# Substitutions in a nanobody against a YppE family protein

The target is a YppE family protein from Bacillaceae.

Target sequence: MTHEELNKLIELTKQLREFNDASRKQYTTYTIKEGFTADFYTDVKPFADRVFMTANPWKELAEQWVKEYRPKYVYTMQLSNAYDQLLETSVAAFQKDTKSKRFIDTIKSIDYLLDTVLIQIKQHNK

Starting nanobody, numbered sequentially rather than by an antibody scheme: QVQLQESGGGLVQAGGSLRLSCAASGSTFRIVGMGWYRQAPGKQREFVAISHNGENFYAGSVKGRFTISRDNAKNTVYLQMNSLEPEDTAVYYCNVEKNLIHYWGQGTQVTVSA

Predicted starting complex, target first:
């Protein structure tokens, strides 16, 4: 990986961490409140699209990083799972019937992986 | 790149049911959304239902009567339409989103008679 690609991976990972926090905040602050409604095209899709556009290049670079650097606590299966979960939670955050415990546990699992990626990049000394 | 094959339209009496289907073929990698829109004569095309990232959304006018479902293995979306009303009469269009680009079917006519 080039230095530019590694810096991009760091940037994208931080952006996904922010989106994951935004998903949690949407659900816990607004969605669960009585009377909340969301329009798919004005409320949901703009956010889901931003997550998708960030998650795609992140997954490609993160998989390349794992293949090349072999970080201790990060595997390609975890990256694929986090990718799918980021996409799912970006939409589920707006749904009243989303199961709260499962949603929050998924948010935490994503955070843990993204934080681990950032820690492992620092430990490999560039 | 994506070709859409729609089916299931027709004429039905009020209170009846129809099931629409739309199969996507071609380059279907990273299809994130599949759904349905409709356009009645003299009206703008309007959203009906979408399955996006594993979640389903409905227009208020069809919620509880229509059910969207998706078979990812076949890249096919279905719209089960129950308790049809004359106001549901329209051309129904399949829409597929791949890489933020929308692909549209040719439309299928649904006519609900009183």
């Amino acid at each position: 990986m080039t230095h530019e690609e590694l810096n991009k991976l760091i940037e994208l990972t931080k952006q996904l961490r922010e989106f994951n926090d935004a998903s949690r905040k949407q659900y816990t602050t607004y969605t669960i409140k009585e009377g909340f409604t969301a329009d798919f095209y004005t409320d949901v899709k703009p956010f889901a699209d931003r997550v998708f556009m960030t998650a795609n290049p992140w997954k490609e670079l993160a998989e390349q990083w794992v293949k090349e650097y072999r970080p201790k606590y990060v595997y390609t299966m975890q990256l694929s799972n986090a990718y799918d979960q980021l996409l799912e939670t970006s939409v589920a955050a707006f749904q009243k019937d989303t199961k709260s415990k499962r949603f929050i546990d998924t948010i935490k699992s994503i955070d843990y992986l993204l934080d681990t990626v950032l820690i492992q990049i620092k430990q490999h000394n560039k | 790149q994506v070709q859409l094959q729609e089916s299931g339209g027709g004429l039905v009496q009020a209170g009846g049911s129809l099931r629409l289907s739309c199969a996507a073929s071609g380059s279907t990698f990273r299809i994130v959304g599949m759904g349905w829109y409709r356009q009645a004569p003299g009206k703008q095309r309007e959203f009906v239902a979408i399955s996006h990232n594993g979640e389903n959304f409905y227009a208020g006018s069809v919620k509880g009567r229509f059910t969207i479902s998706r078979d990812n293995a076949k890249n096919t979306v279905y719209l089960q339409m129950n308790s049809l009303e004359p106001e549901d009469t329209a051309v129904y269009y399949c829409n597929v989103e791949k890489n933020l680009i929308h692909y549209w079917g040719q439309g299928t006519q649904v006519t609900v008679s009183a």

Every structure and binding outcome here comes from prediction, and none has been measured.

## His52Phe

His52Phe is predicted to leave the nanobody a far stronger binder, and this variant replaces the starting design as the incumbent. In CDR2, the histidine rests against target Phe40 alone. Phenylalanine keeps that contact and also reaches target Lys45, Ala48 and Val91, so a larger, nonpolar ring probably fills this mostly hydrophobic patch better.

Elsewhere, binder Glu55 gains packing and a hydrogen bond with target Gln95, while binder Val32 loses touch with the target's own Phe52. Binder Arg30 gives up target Asn56 and a salt bridge to Glu60, ending up near Lys59.

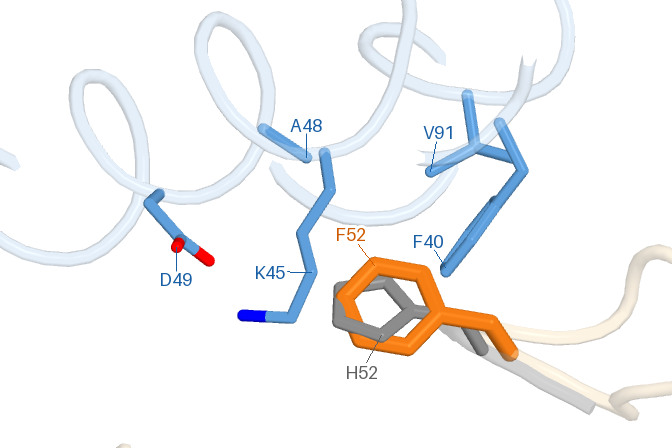
His52Phe, with the old side chain in gray, the new one in orange, and target Phe40, Lys45, Ala48, Asp49 and Val91 in blue. Each close-up shows one of several predicted models, with close polar atoms joined by dashes; only those that persist from model to model count as bonds in the text.

## Glu55Asp

When Glu55Asp is introduced into the incumbent, predicted binding is weakened. The CDR2 glutamate lies against target Val91, Ala92 and Gln95 and hydrogen-bonds to Gln95. Aspartate retains only Val91, and the backbone hydrogen bond from binder Asn56 to target Gln95 goes too. Since the charge is unchanged, the shorter reach is the likely problem.

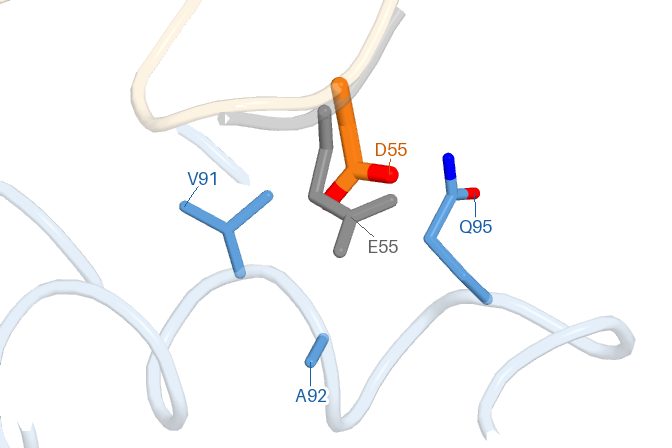
Glu55Asp beside target Val91, Ala92 and Gln95.

## Ile50Asn

Under the Ile50Asn variant, interaction with the target is expected to be strongly disfavoured. This CDR2 isoleucine sits against target Phe40, whereas asparagine only grazes Phe40 and Tyr41. The two side chains are similar in size, but a polar amide is probably a poor replacement for hydrocarbon against that ring.

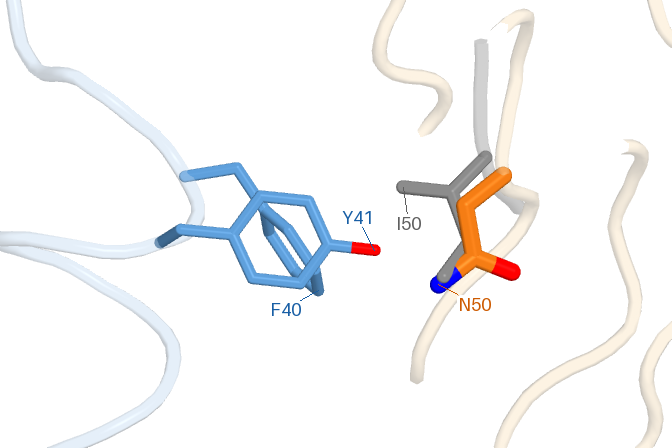
Ile50Asn with target Phe40 and Tyr41.

## Phe52Lys

Modelling estimates that Phe52Lys greatly diminishes binding. The binder's phenylalanine touches target Phe40, Lys45, Ala48 and Val91, but the lysine variant cannot be placed reliably, so its contacts are unknown. Plausibly, it is costly to lose the ring and put a positive charge in a greasy site beside target Lys45.

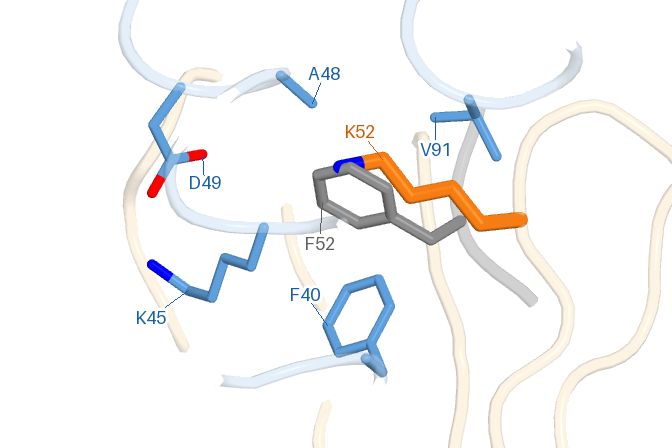
Phe52Lys with target Phe40, Lys45, Ala48, Asp49 and Val91.

## Phe57Asp

With Phe57Asp in place, the target is predicted to be engaged far worse than by the incumbent. This CDR2 ring normally lies against target Phe40, Val44, Val91 and Gln95. With aspartate, no trustworthy arrangement of the complex emerges. A short carboxylate prefers water and presumably cannot cover that largely nonpolar surface.

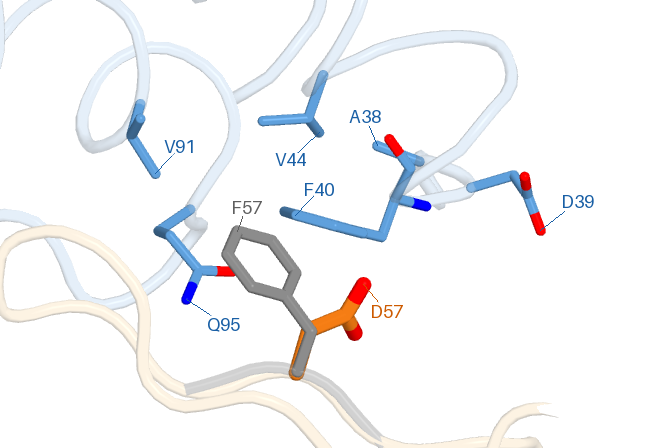
Phe57Asp laid onto the incumbent's pose, near target Phe40, Val44, Val91 and Gln95.

## Glu97Tyr

In silico, the Glu97Tyr variant's affinity declines sharply relative to the incumbent. In CDR3, the glutamate forms a salt bridge with target Lys45, although it also sits near the negatively charged Asp49. Tyrosine packs against and hydrogen-bonds to both, which looks attractive on paper. The result suggests that the salt bridge is worth more than those neutral contacts, even with a like charge nearby.

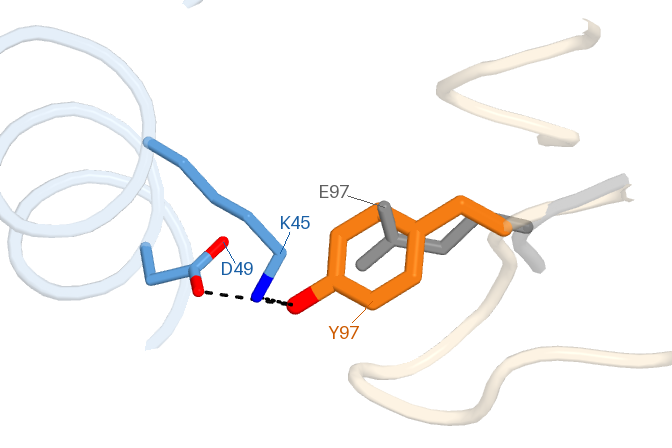
Glu97Tyr beside target Lys45 and Asp49.

## Leu100Arg

Leu100Arg leaves the nanobody a much weaker binder in the prediction. The CDR3 leucine covers target Asp49, Phe52 and Met53, and arginine trades that packing for a salbridge to Asp49. Binder Glu55 also stops packing against target Gln95, and its acidic neighbour on the target becomes Glu88 instead of Asp97. The new ion pair apparently fails to repay the lost hydrophobic contact.

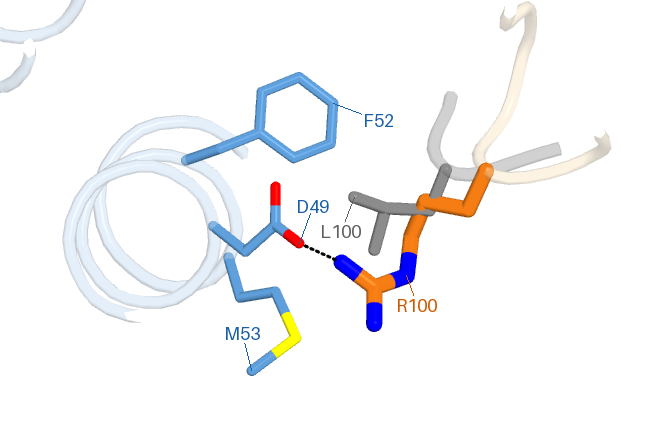
Leu100Arg with target Asp49, Phe52 and Met53.

## Asn53Leu

When Asn53Leu is introduced, computed binding improves, and the incumbent now carries His52Phe + Asn53Leu. Just before this substitution, the CDR2 asparagine contacts only target Val91. Leucine touches both Val91 and Leu87. These are aliphatic side chains, so swapping an amide for a hydrocarbon of similar shape probably gives them a better partner.

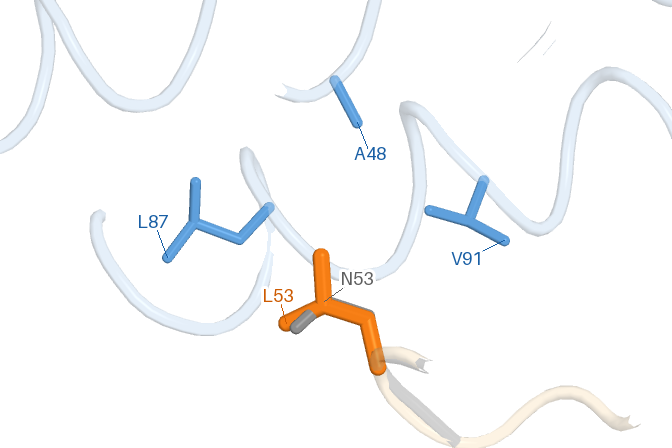
Asn53Leu with target Ala48, Leu87 and Val91.

## Arg30Ile

With Arg30Ile, the interaction is predicted to be disfavoured. The CDR1 arginine sits near target Lys59, so removing its charge might seem helpful. Isoleucine, however, makes no lasting contact with the target, and binder Phe52 loses its contact with target Lys45. That indirect loss may contribute, but the contacts do not clearly explain the result.

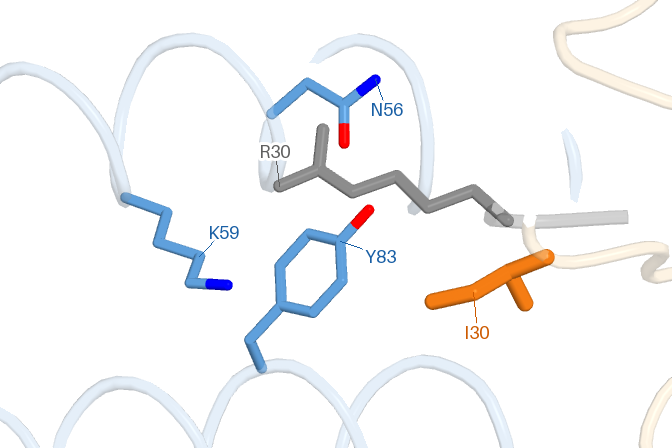
Arg30Ile with target Asn56, Lys59 and Tyr83.

## Phe52Leu

The model estimates that Phe52Leu diminishes binding. Leucine holds on to target Phe40 and Val91 but misses Lys45 and Ala48, which the ring reaches. A new contact between binder framework Phe47 and target Phe40 does not make up the difference. Hydrophobicity alone seems insufficient here without the ring's size and shape.

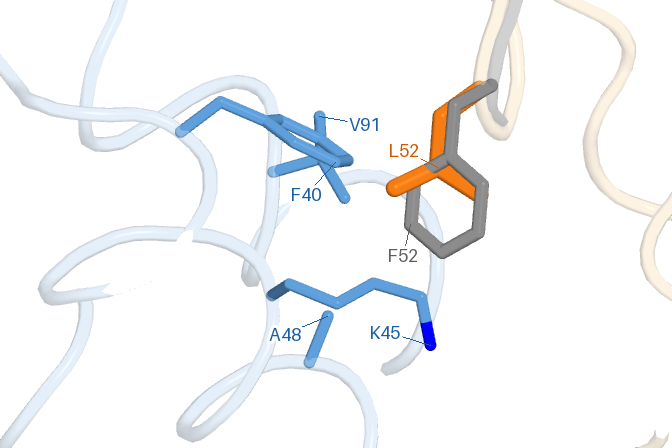
Phe52Leu among target Phe40, Lys45, Ala48 and Val91.

## Phe52Ala

With Phe52Ala in place, modelled engagement of the target is far worse than the incumbent's. The prediction does not settle on a dependable binding geometry. A methyl group presumably cannot span target Phe40, Lys45, Ala48 and Val91 as the ring does. Alanine adds no charge, so removing the bulk appears very damaging by itself.

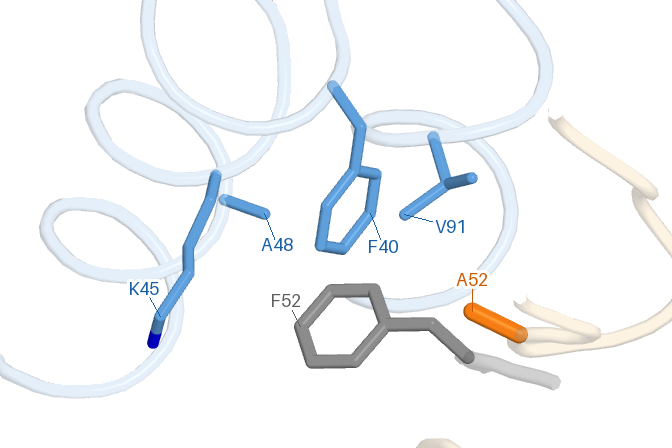
Phe52Ala with target Phe40, Lys45, Ala48 and Val91.

## Phe57Met

The Phe57Met variant's computed affinity falls far below the incumbent's. Methionine keeps the ring's contacts with target Phe40 and Val44 but drops Val91 and Gln95. Binder Glu55 also loses its packing against target Gln95, while binder Val32 regains target Phe52. A thin, flexible chain seems to cover only part of the surface that a flat ring spans.

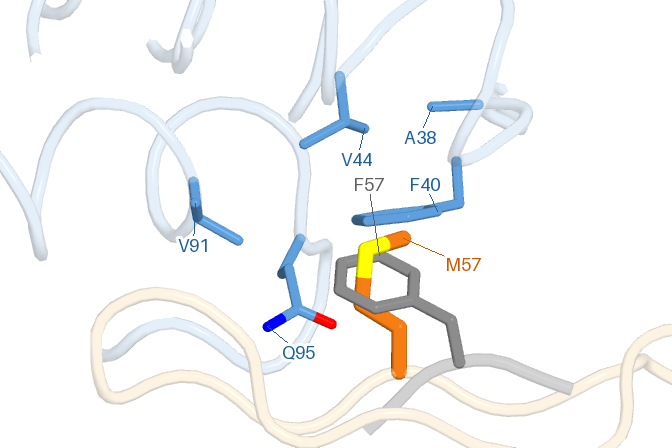
Phe57Met near target Phe40, Val44, Val91 and Gln95.

## His102Lys

His102Lys is predicted to leave the nanobody about as good a binder, so it is not carried forward. The CDR3 histidine has no persistent target contact. Lysine adds a hydrogen bond to target Tyr41, while binder Phe52 loses touch with target Lys45. These changes may offset each other, or the new bond may offer little over bonding to water.

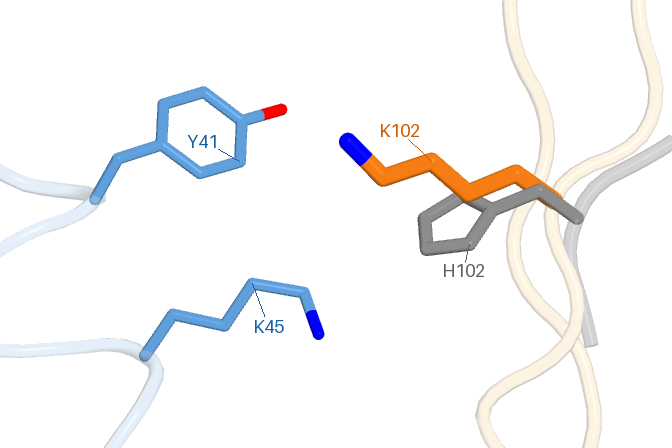
His102Lys beside target Tyr41 and Lys45.

## Phe57Ile

When Phe57Ile goes into the incumbent, predicted binding is greatly weakened. Isoleucine retains target Phe40 and Val91 but loses Val44 and Gln95. Binder Glu55 now packs against the like-charged target Glu88 and no longer against Gln95, and binder Val32 picks up target Phe52. As with methionine, incomplete coverage of the ring's site is a likely cause.

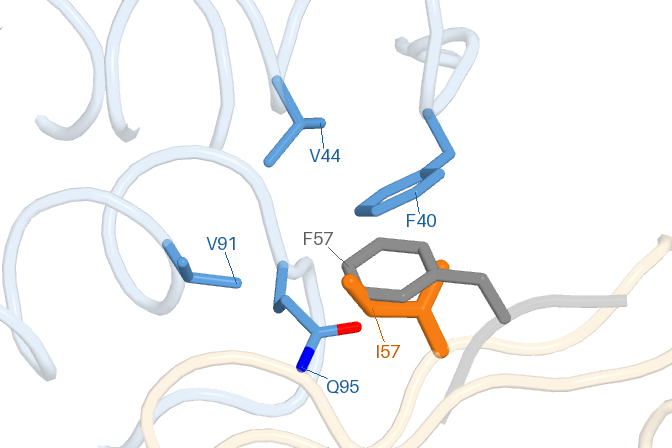
Phe57Ile with target Phe40, Val44, Val91 and Gln95.

## Phe57Tyr

Under the Phe57Tyr variant, binding is expected to be heavily disfavoured. Tyrosine preserves the contacts with target Phe40, Val44, Val91 and Gln95 and adds a hydrogen bond to Gln95. Meanwhile, binder Glu55 loses its own hydrogen bond to that residue. The hydroxyl may displace a better partner or be costly to desolvate, though the contacts hardly account for so large a drop.

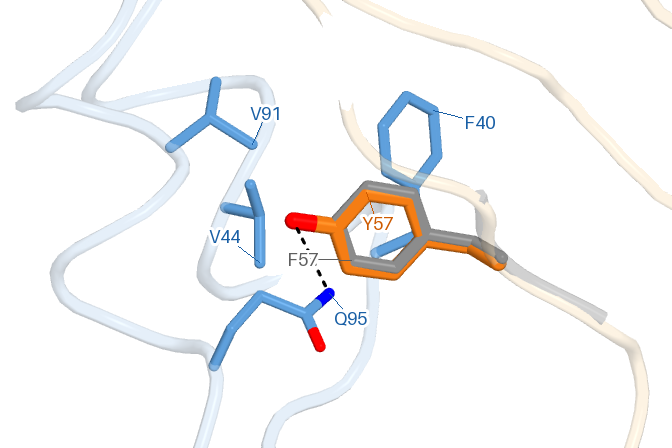
Phe57Tyr among target Phe40, Val44, Val91 and Gln95.

## Phe29Ser

Modelling estimates that Phe29Ser leaves binding essentially unchanged, and the incumbent stays. Neither residue at this CDR1 position makes sustained contact with the target, which probably explains why such a large chemical change has so little effect.

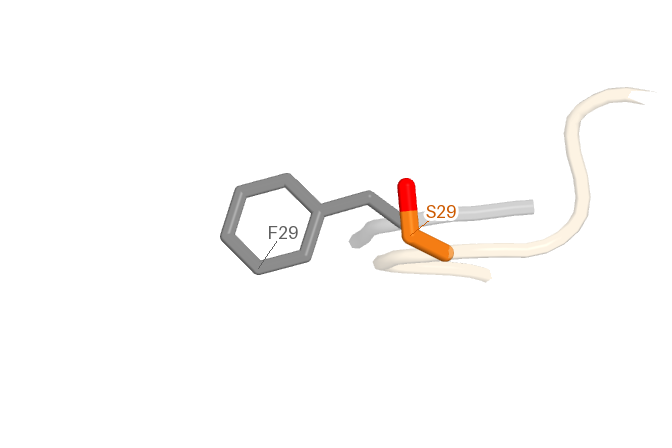
Phe29Ser, with no target residue close enough to draw.

## Leu53Met

With Leu53Met in place, the target is predicted to be engaged worse than by the incumbent. Both side chains touch target Leu87 and Val91, so the contacts alone do not explain the difference. Branched leucine may fit more snugly, or methionine may give up more flexibility on binding.

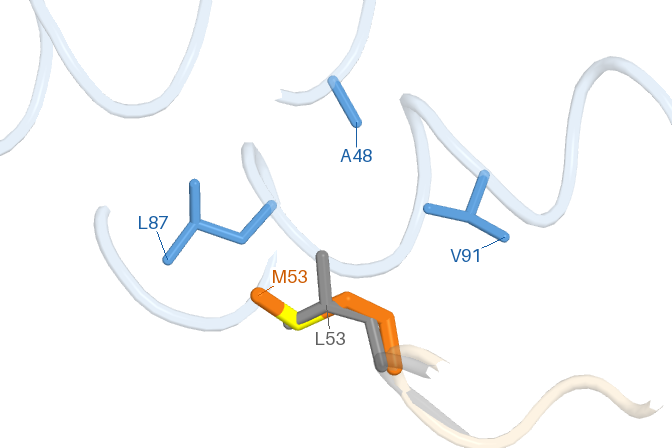
Leu53Met with target Ala48, Leu87 and Val91.

## The final design: His52Phe + Asn53Leu

The best design overall carries His52Phe + Asn53Leu. It is predicted to bind far better than the starting nanobody, and its interface is modelled with confidence.

Final sequence: QVQLQESGGGLVQAGGSLRLSCAASGSTFRIVGMGWYRQAPGKQREFVAISFLGENFYAGSVKGRFTISRDNAKNTVYLQMNSLEPEDTAVYYCNVEKNLIHYWGQGTQVTVSA

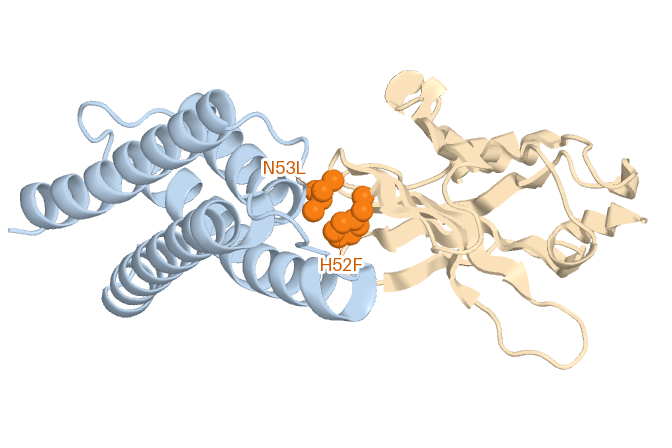
The final complex, with the target in pale blue, the binder in pale orange, and the His52Phe + Asn53Leu side chains as orange spheres.

## What this target wants from a binder

The predictions favour a hydrophobic CDR2 fitted against the helical surface around target Phe40 and Val91. Phenylalanine is preferred at binder positions 52 and 57 over every alternative tried. At 52, leucine costs predicted affinity, and histidine, lysine and alanine are far poorer than phenylalanine. Position 57 looks stricter still, with large predicted losses even for methionine, isoleucine and tyrosine. Beside these rings, the models prefer branched aliphatic side chains: binder Ile50 against target Phe40, and binder Leu53 against target Leu87 and Val91.

Around that core, the predictions favour binder Glu55, long enough to reach target Gln95, and binder Glu97, paired with target Lys45. They also favour keeping binder Leu100 against target Phe52 and Met53. Binder framework residues Tyr37 and Phe47 contact target Tyr41, but no variant tests them. Binder positions 29 and 102 tolerate the substitutions tried, while position 30 prefers arginine to isoleucine for unclear reasons.

The predictions argue against shrinking the rings, putting polar or charged groups on the hydrophobic patches, and trading existing packing or the salt bridge to target Lys45 for a new polar contact.